Redesigning a Minibinder Against TusB, One Variant at a Time

The target is the sulfur transfer complex subunit TusB from Buchnera aphidicola, and the binder is an 82-residue minibinder.

Target sequence: MLHILLHSPYKISIKSLLSLSSETDDLVCIQDGVILGIKNNIYFKKIHFFFKIIYFLEDDLYARGLYKFILKSDKIIDYNCFVKLTAKHKKSITW

Starting binder sequence: SLLDEIKEAFEEESPQNILSQILAIVADRQAELEEQGAYEVYMNFLEEQSDIFDSDDEEALDEKAEEVGQKLEDLQEELENQ

Predicted complex (target, then binder):
Amino acid sequence: MLHILLHSPYKISIKSLLSLSSETDDLVCIQDGVILGIKNNIYFKKIHFFFKIIYFLEDDLYARGLYKFILKSDKIIDYNCFVKLTAKHKKSITW
Amino acid sequence: SLLDEIKEAFEEESPQNILSQILAIVADRQAELEEQGAYEVYMNFLEEQSDIFDSDDEEALDEKAEEVGQKLEDLQEELENQ
Repeated sequence: MLHILLHSPYKISIKSLLSLSSETDDLVCIQDGVILGIKNNIYFKKIHFFFKIIYFLEDDLYARGLYKFILKSDKIIDYNCFVKLTAKHKKSITW
Repeated sequence: SLLDEIKEAFEEESPQNILSQILAIVADRQAELEEQGAYEVYMNFLEEQSDIFDSDDEEALDEKAEEVGQKLEDLQEELENQ
């Protein structure tokens, strides 16, 4: 299953996100969800073990001036990759 | 308020995390701060401080975090007095 984080991690229930996650699930952060990708973010440290891969949409990082504050090792994707990612998963849930 | 959220970050976070949490707080308020003409001012300031978060020296980070906090309060006062 694909989880799509649209809202800031500070404005959602992290507990609920983790309770519905599975080791085989991916997380993609778009819009305000890209705040999760700021280096040393406390919520990223809590959640990254609960997902197979966590992705961040490049355009949303750029629009917020956050691109320069993320780790080089983070999985940054463009919109085309985002569309392909949503097409690969049979089910998705938004946050 | 922005100041209240920043003060909570200083009370709850380790020195290594404080600037990243302040950055997240500022980013959460992007639309509001852009209407005030302040968003880029805060973001440029925080970018200038970003090198200190790559340090392993906790005492130096603690002092710098306090300095950053004071400068953010001064900046907010200046922007409110426009």

Every structure and binding outcome described here was computed from predicted interfaces; none has been measured in the laboratory.

The first variant, Q76L, replaced a polar glutamine on the binder's helix 4 with nonpolar leucine. Predicted binding was about the same, so the starting design remained the current lead. Neither Gln76 nor Leu76 made a steady contact with the target. Elsewhere, the binder's Gln21 gained contact with target Tyr10, while binder Ala27 lost contact with target Leu66. The simplest inference is that this position lies too far from the target for its side chain to matter much.

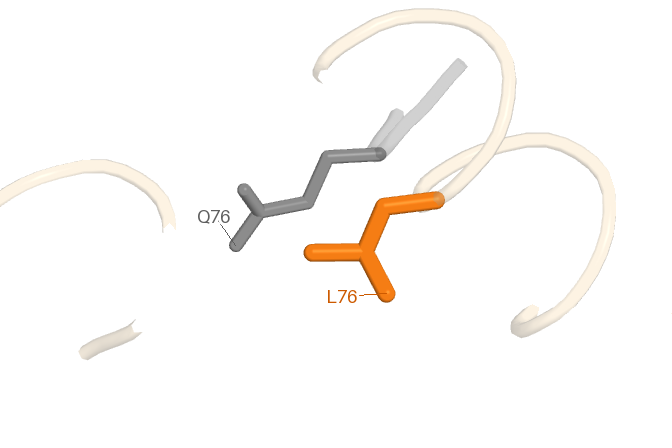
Close-up of Q76L, with the old side chain in gray and the new one in orange; no target residue is close enough to be drawn. Here and below, any dashes link polar atoms that lie close in one sampled model; only those that persist from model to model count as bonds in the text.

Next came E13R, a substitution in a binder loop that swapped a negative charge for a positive one. It was predicted to leave binding essentially unchanged, and the current lead stayed in place. Glu13 had no steady contact with the target, and Arg13 found none. Even a full charge reversal seems to count for little here, probably because there is no steady partner to feel it.

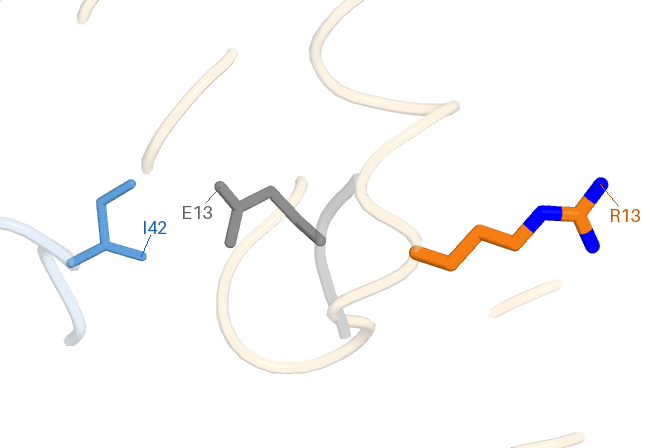
Close-up of E13R, with target residue Ile42 drawn.

D28E/L46T paired a substitution on helix 2 with one on helix 3. The expected affinity was level with that of the current lead, which was kept. Asp28 had hydrogen-bonded to target Ser8; Glu28, one carbon longer with the same charge, kept that bond and also lay against Ser8. Leu46 had only a marginal contact with target Phe69, and Thr46 had no steady one. Keeping the acidic group at position 28 probably preserved most of what was there, though the pairing leaves each substitution's share unknown.

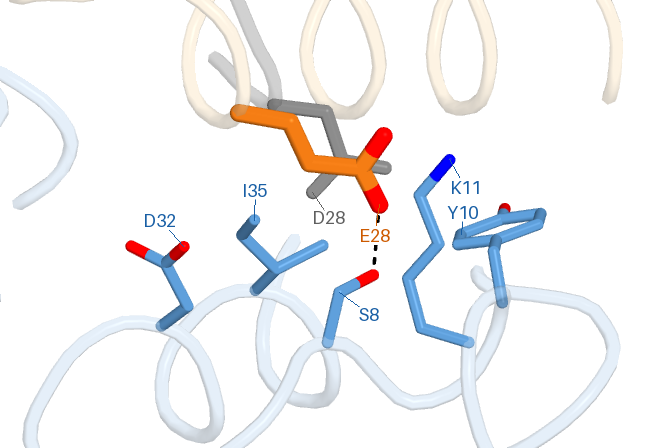
Close-up of D28E, with target residues Ser8, Tyr10, Lys11, Asp32 and Ile35 drawn.

The next variant, E47R/F53Y, changed two positions on helix 3. Predicted binding was weaker, and the lead did not change. Glu47 had formed a salt bridge with target Lys68 while resting against Lys68 and Phe69. Arg47 kept the Phe69 contact and hydrogen-bonded to the backbone of target Gly65, but the salt bridge was gone. Position 53 touched target Asn40 only lightly before and after. Placing a positive charge near Lys68 may have hurt, although F53Y was not tested separately.

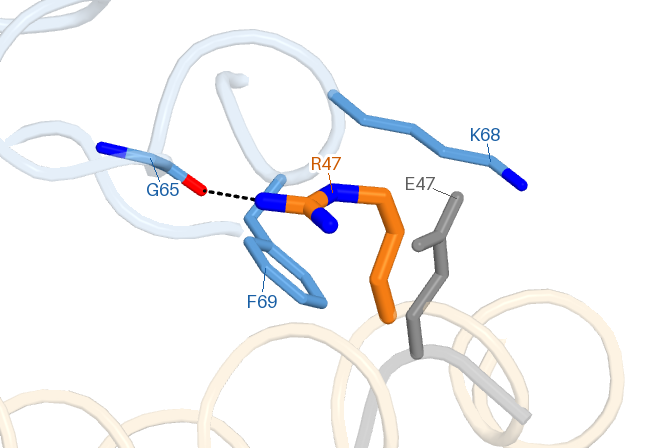
Close-up of E47R, with target residues Gly65, Lys68 and Phe69 drawn.

E47Y put an aromatic side chain at that same helix 3 position, on its own. This time the prediction showed no real difference, and the current lead was retained. Tyr47 still lay against target Lys68 and Phe69, but it could not replace the salt bridge that Glu47 made with Lys68. Its aromatic ring may have compensated for the lost charge pairing in this version of the binder.

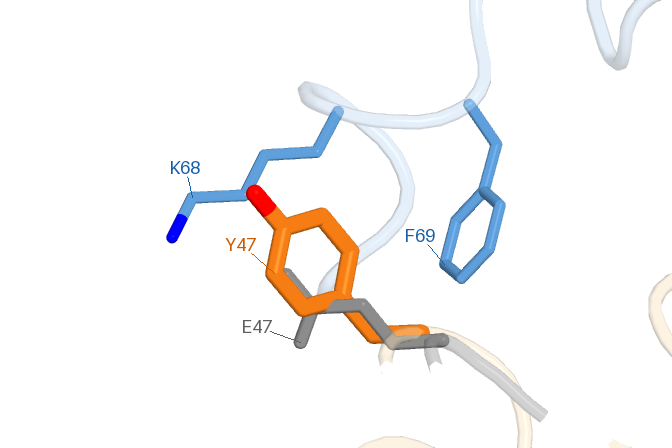
Close-up of E47Y, with target residues Lys68 and Phe69 drawn.

V26R/S50E introduced a positive charge on helix 2 and a negative one on helix 3. The variant was predicted to impair binding severely, so it was not carried forward. Val26 had made no steady contact with the target, and Ser50 had only brushed Lys39 and Phe69. Neither new side chain could be placed reliably in the model. The contacts do not explain so large a loss, nor do they show which substitution caused it.

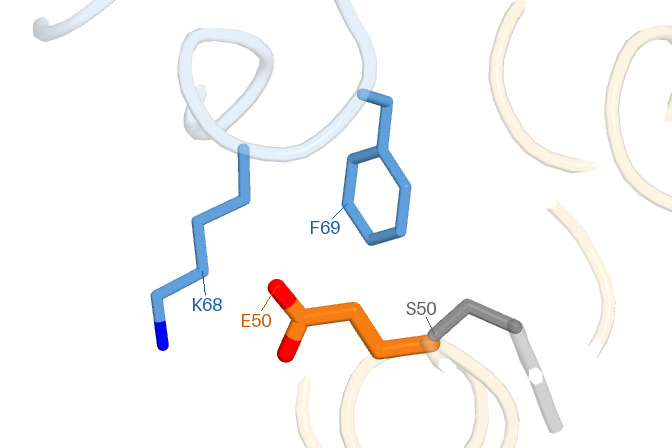
Close-up of S50E, with target residues Lys68 and Phe69 drawn.

Y39N exchanged a large aromatic residue on helix 3 for a small polar one. It was expected to reduce affinity, and the lead stood. Tyr39 had hydrogen-bonded to the backbone of target Arg64 and rested against that residue. The model gave no dependable position for Asn39, so its contacts cannot be described. Asparagine is smaller and has no aromatic ring, which may leave Arg64 less well covered.

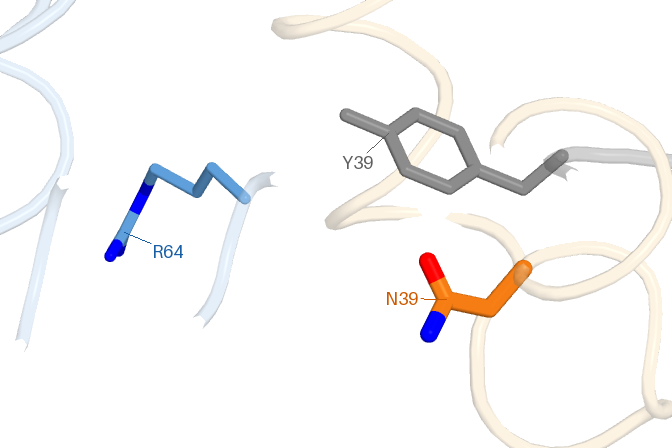
Close-up of Y39N, with target residue Arg64 drawn.

D28M returned to position 28 on helix 2, replacing the acidic side chain with a longer, nonpolar one. Predicted binding was stronger, and this variant became the current lead. Asp28's hydrogen bond to target Ser8 disappeared, but Met28 lay against both Ser8 and Tyr10. Binder Gln21 also came into contact with Tyr10. A likely reason is that nonpolar contact with the aromatic Tyr10 was worth more than the single polar bond.

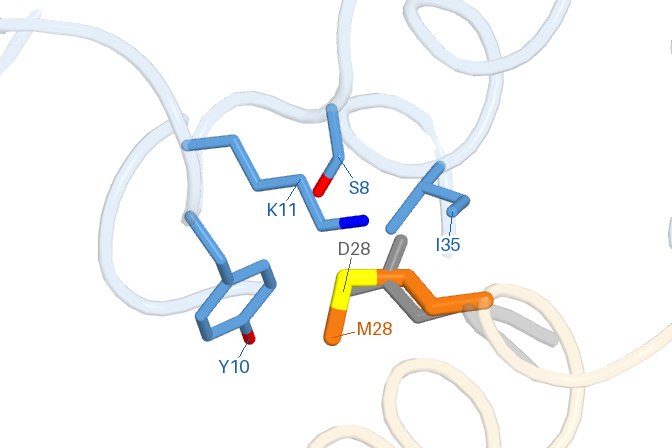
Close-up of D28M, with target residues Ser8, Tyr10, Lys11 and Ile35 drawn.

Built on that lead, N17D/E73Q added a negative charge on helix 2 and removed one on helix 4. The pair was predicted to improve binding and was carried forward as the new lead. Asn17 had hydrogen-bonded to target Lys45 and touched Ile42; Asp17 formed a salt bridge with Lys45 instead. Position 73 had no steady target contact in either form. Opposite charges at Asp17 and Lys45 offer a plausible reason for the gain, but the two substitutions were not separated. Elsewhere, binder Ser20 gained a hydrogen bond to the backbone of target Asn41 and binder Phe53 settled against Asn40, while binder Asp54 lost its salt bridge with Lys39.

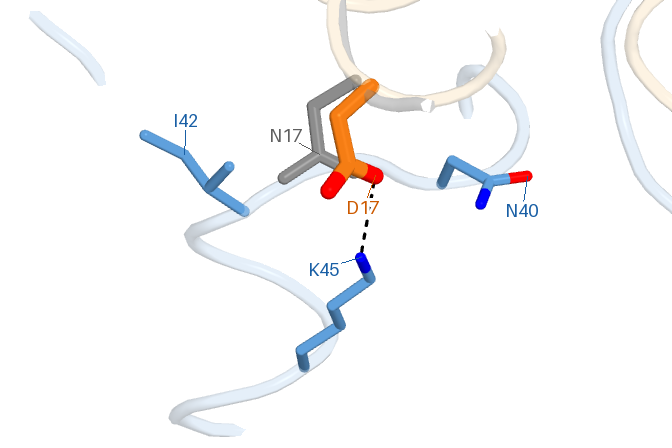
Close-up of N17D, with target residues Asn40, Ile42 and Lys45 drawn.

A27H placed a bulkier, more polar side chain in the middle of helix 2. The predicted effect was a large loss of binding, and the current lead was unchanged. Ala27 had rested against target Ile35 and Leu66, both nonpolar. His27 had no trustworthy placement in the model. Histidine's extra size and polarity probably suit that nonpolar spot poorly.

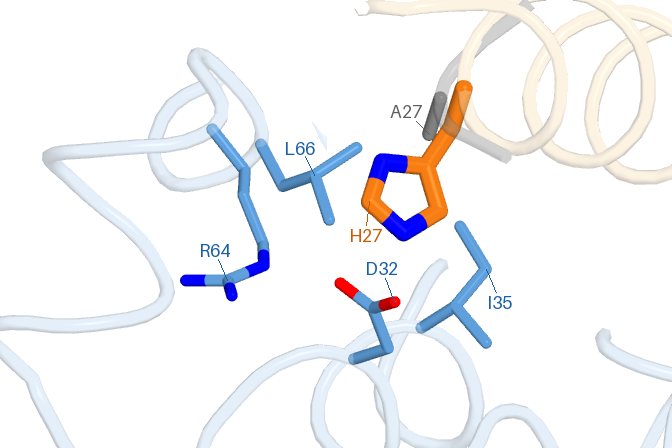
Close-up of A27H, with target residues Asp32, Ile35, Arg64 and Leu66 drawn.

E47Y was then tried again, now on the improved lead. Here it was predicted to weaken binding, and the lead was kept. As before, Tyr47 held its contacts with target Lys68 and Phe69 but gave up the salt bridge with Lys68. Binder Asp54 regained its salt bridge with Lys39, while Phe53 lost contact with Asn40. In this background, the aromatic ring apparently no longer made up for the missing charge.

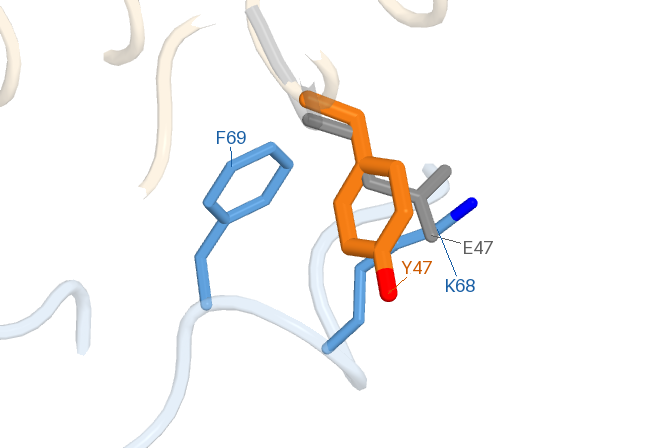
Close-up of E47Y on the improved lead, with target residues Lys68 and Phe69 drawn.

M28L substituted one nonpolar side chain for another on helix 2. Affinity was expected to fall sharply, and Met28 was retained in the lead. Leu28 still touched target Tyr10 and gained Ile35, but it lost Ser8; binder Phe53 also lost contact with Asn40. Nonpolar character alone therefore seems insufficient at position 28, and the shape of the side chain may matter too. The altered contacts do not fully account for the size of the drop.

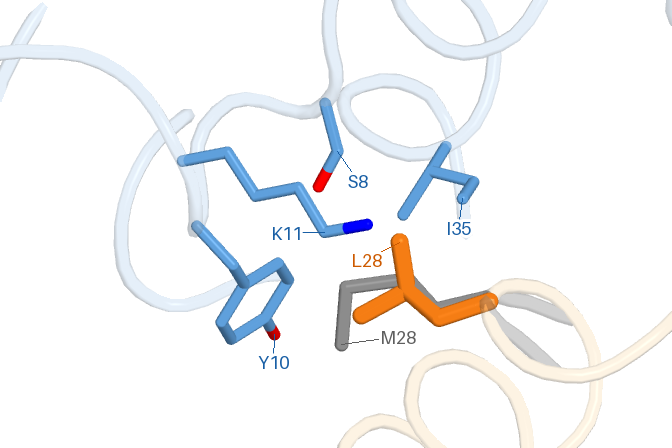
Close-up of M28L, with target residues Ser8, Tyr10, Lys11 and Ile35 drawn.

Q30I replaced a polar side chain on helix 2 with a nonpolar one. Predicted binding was far weaker, leaving the lead as it was. Gln30 had hydrogen-bonded to the backbone of target Ala63 and lain against Arg64. Ile30 could not be positioned with confidence. Its side chain cannot form hydrogen bonds, so losing the link to Ala63 is a reasonable explanation.

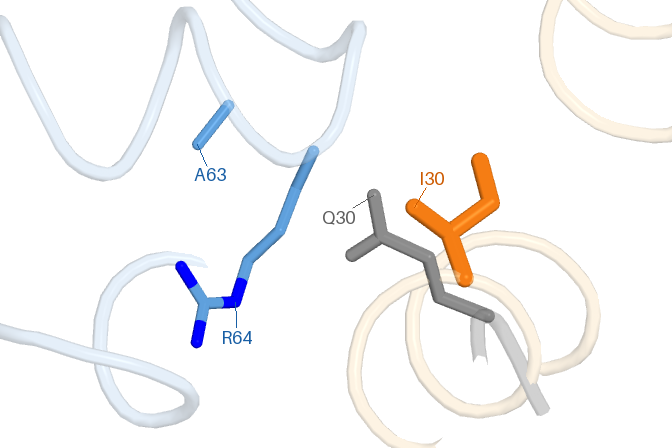
Close-up of Q30I, with target residues Ala63 and Arg64 drawn.

Y39F/F53R altered two positions on helix 3. The variant was predicted to impair binding badly, and it was set aside. Tyr39 had hydrogen-bonded to the backbone of target Arg64, while Phe53 had rested against Lys39 and Asn40. Neither replacement had a reliable modelled position. Phe39 lacks the hydroxyl group needed for a side-chain hydrogen bond, and Arg53 brings positive charge towards Lys39; either could have contributed, but the result cannot be divided between them.

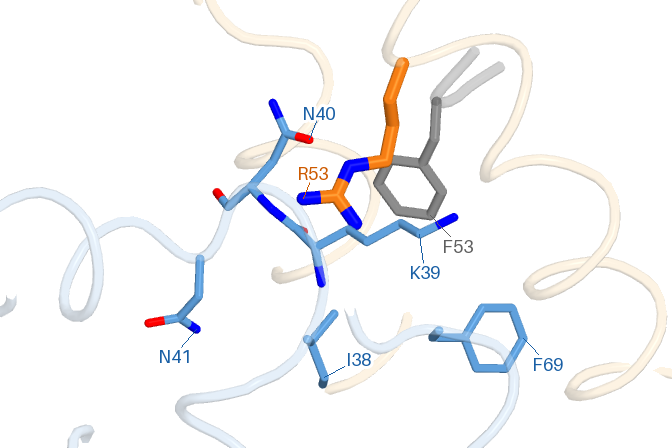
Close-up of F53R, laid onto the earlier design's pose, with target residues Ile38, Lys39, Asn40, Asn41 and Phe69 drawn.

M43F/E47N changed two neighbouring contact positions on helix 3. It was expected to reduce affinity, so the lead held. Phe43 kept Met43's contact with target Phe69 and added Gly65. Asn47 still touched Lys68 and Phe69, but a hydrogen bond to Lys68 replaced the salt bridge. Meanwhile, binder Gln30 lost its contacts with Ala63 and Arg64, and Tyr39 no longer lay against Arg64. Those losses may explain the decline, though not which substitution triggered it.

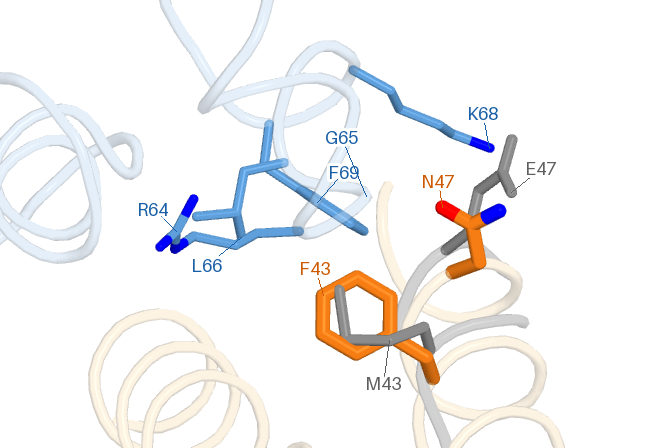
Close-up of M43F/E47N, with target residues Arg64, Gly65, Leu66, Lys68 and Phe69 drawn.

S20D/Q21A modified adjacent residues on helix 2. Predicted binding dropped heavily, and the current lead remained. Ser20 had hydrogen-bonded to the backbone of target Lys39, Asn40 and Asn41, and Gln21 had hydrogen-bonded to Tyr10 while also touching Ile42. The model placed neither new side chain dependably. Alanine's side chain cannot replace glutamine's hydrogen bond, which may be part of the cause, but the effect of S20D is not isolated.

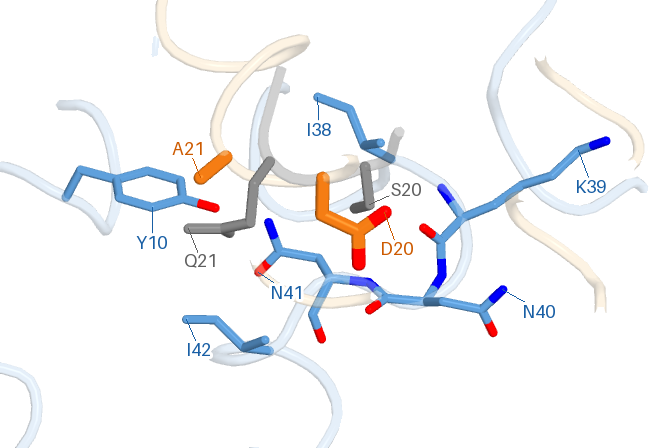
Close-up of S20D/Q21A, with target residues Tyr10, Ile38, Lys39, Asn40, Asn41 and Ile42 drawn.

L23M/M28V exchanged nonpolar side chains for other nonpolar ones at two helix 2 positions. It was predicted to weaken binding greatly, and the lead was not replaced. Leu23 had rested against target Ile38 and Phe69, and Met28 against Ser8 and Tyr10. Neither Met23 nor Val28 had a dependable placement. Valine is smaller than methionine and may reach less of the target, but the pair does not reveal which change mattered more.

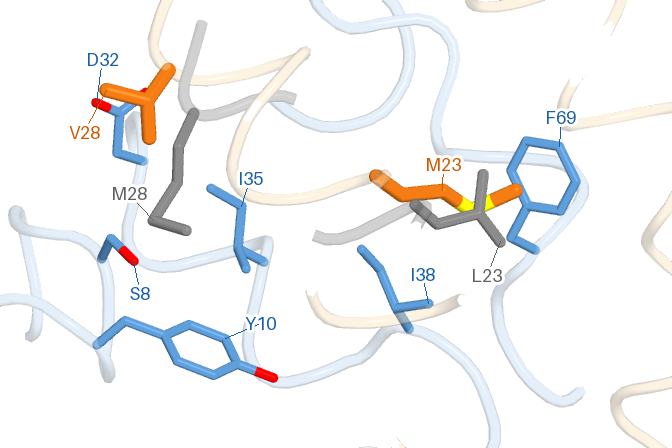
Close-up of L23M/M28V, with target residues Ser8, Tyr10, Asp32, Ile35, Ile38 and Phe69 drawn.

Q16K/K71R added a positive charge on helix 2 and swapped one positively charged residue for another on helix 4. Predicted binding was stronger, and the variant became the current lead. Position 16 made only a slight contact with target Asn40 before and after, and position 71 had no steady target contact in either form. The contacts give no clear reason for the improvement, nor do they show which substitution was responsible.

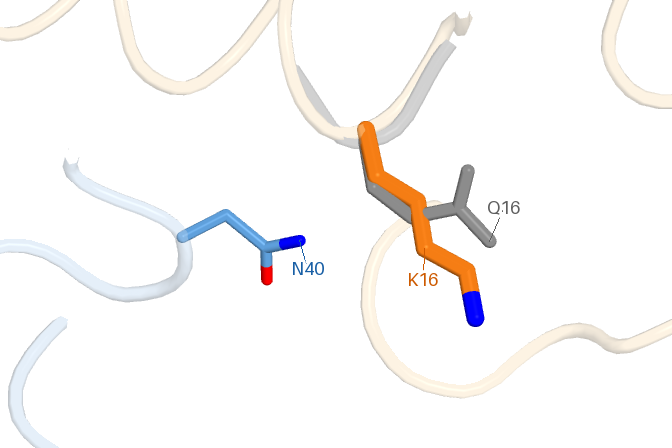
Close-up of Q16K, with target residue Asn40 drawn.

That last variant was the overall best, carrying D28M, N17D/E73Q and Q16K/K71R, with predicted binding far stronger than that of the starting design.

Final binder sequence: SLLDEIKEAFEEESPKDILSQILAIVAMRQAELEEQGAYEVYMNFLEEQSDIFDSDDEEALDEKAEEVGQRLQDLQEELENQ

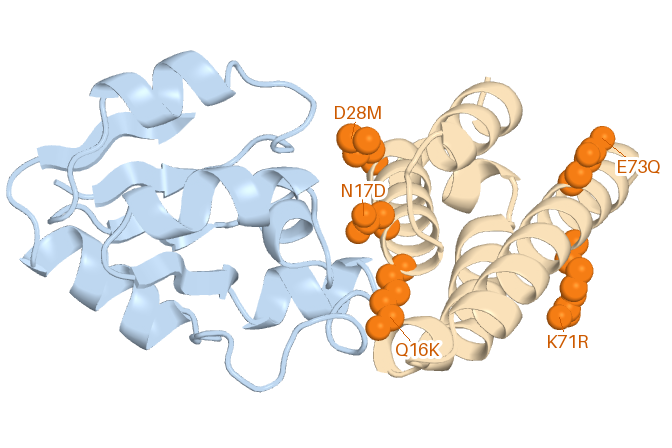
The whole final complex, with the target in pale blue, the binder in pale orange and the side chains that differ from the start shown as orange spheres.

For this target, the predictions favor a binder whose helices 2 and 3 carry the interface. On helix 2, position 28 favors methionine beside target Ser8 and Tyr10; leucine did far worse, and valine failed in a pair. Position 27 favors small, nonpolar alanine against Ile35 and Leu66, and bulky, polar histidine is best avoided. Glutamine at position 30 suits the backbone of Ala63, where isoleucine did not. An acidic residue at position 17 looks promising opposite Lys45, though its benefit was never isolated. Keeping Ser20, Gln21 and Leu23 is also the safer choice, since the paired changes there were costly.

On helix 3, position 39 favors tyrosine against Arg64: asparagine was worse, and phenylalanine failed alongside another change. Position 47 favors glutamate, which can pair with Lys68 while touching Phe69; tyrosine was tolerated in the first lead but not in the improved one, and arginine and asparagine did worse in pairs. Met43 and Phe53 are sensible to retain, with less certainty because their replacements were never tested alone. Away from the interface, Q76L and E13R changed little, but V26R/S50E and Q16K/K71R show that substitutions with few or no direct contacts can still accompany sizeable predicted effects that the contacts do not explain.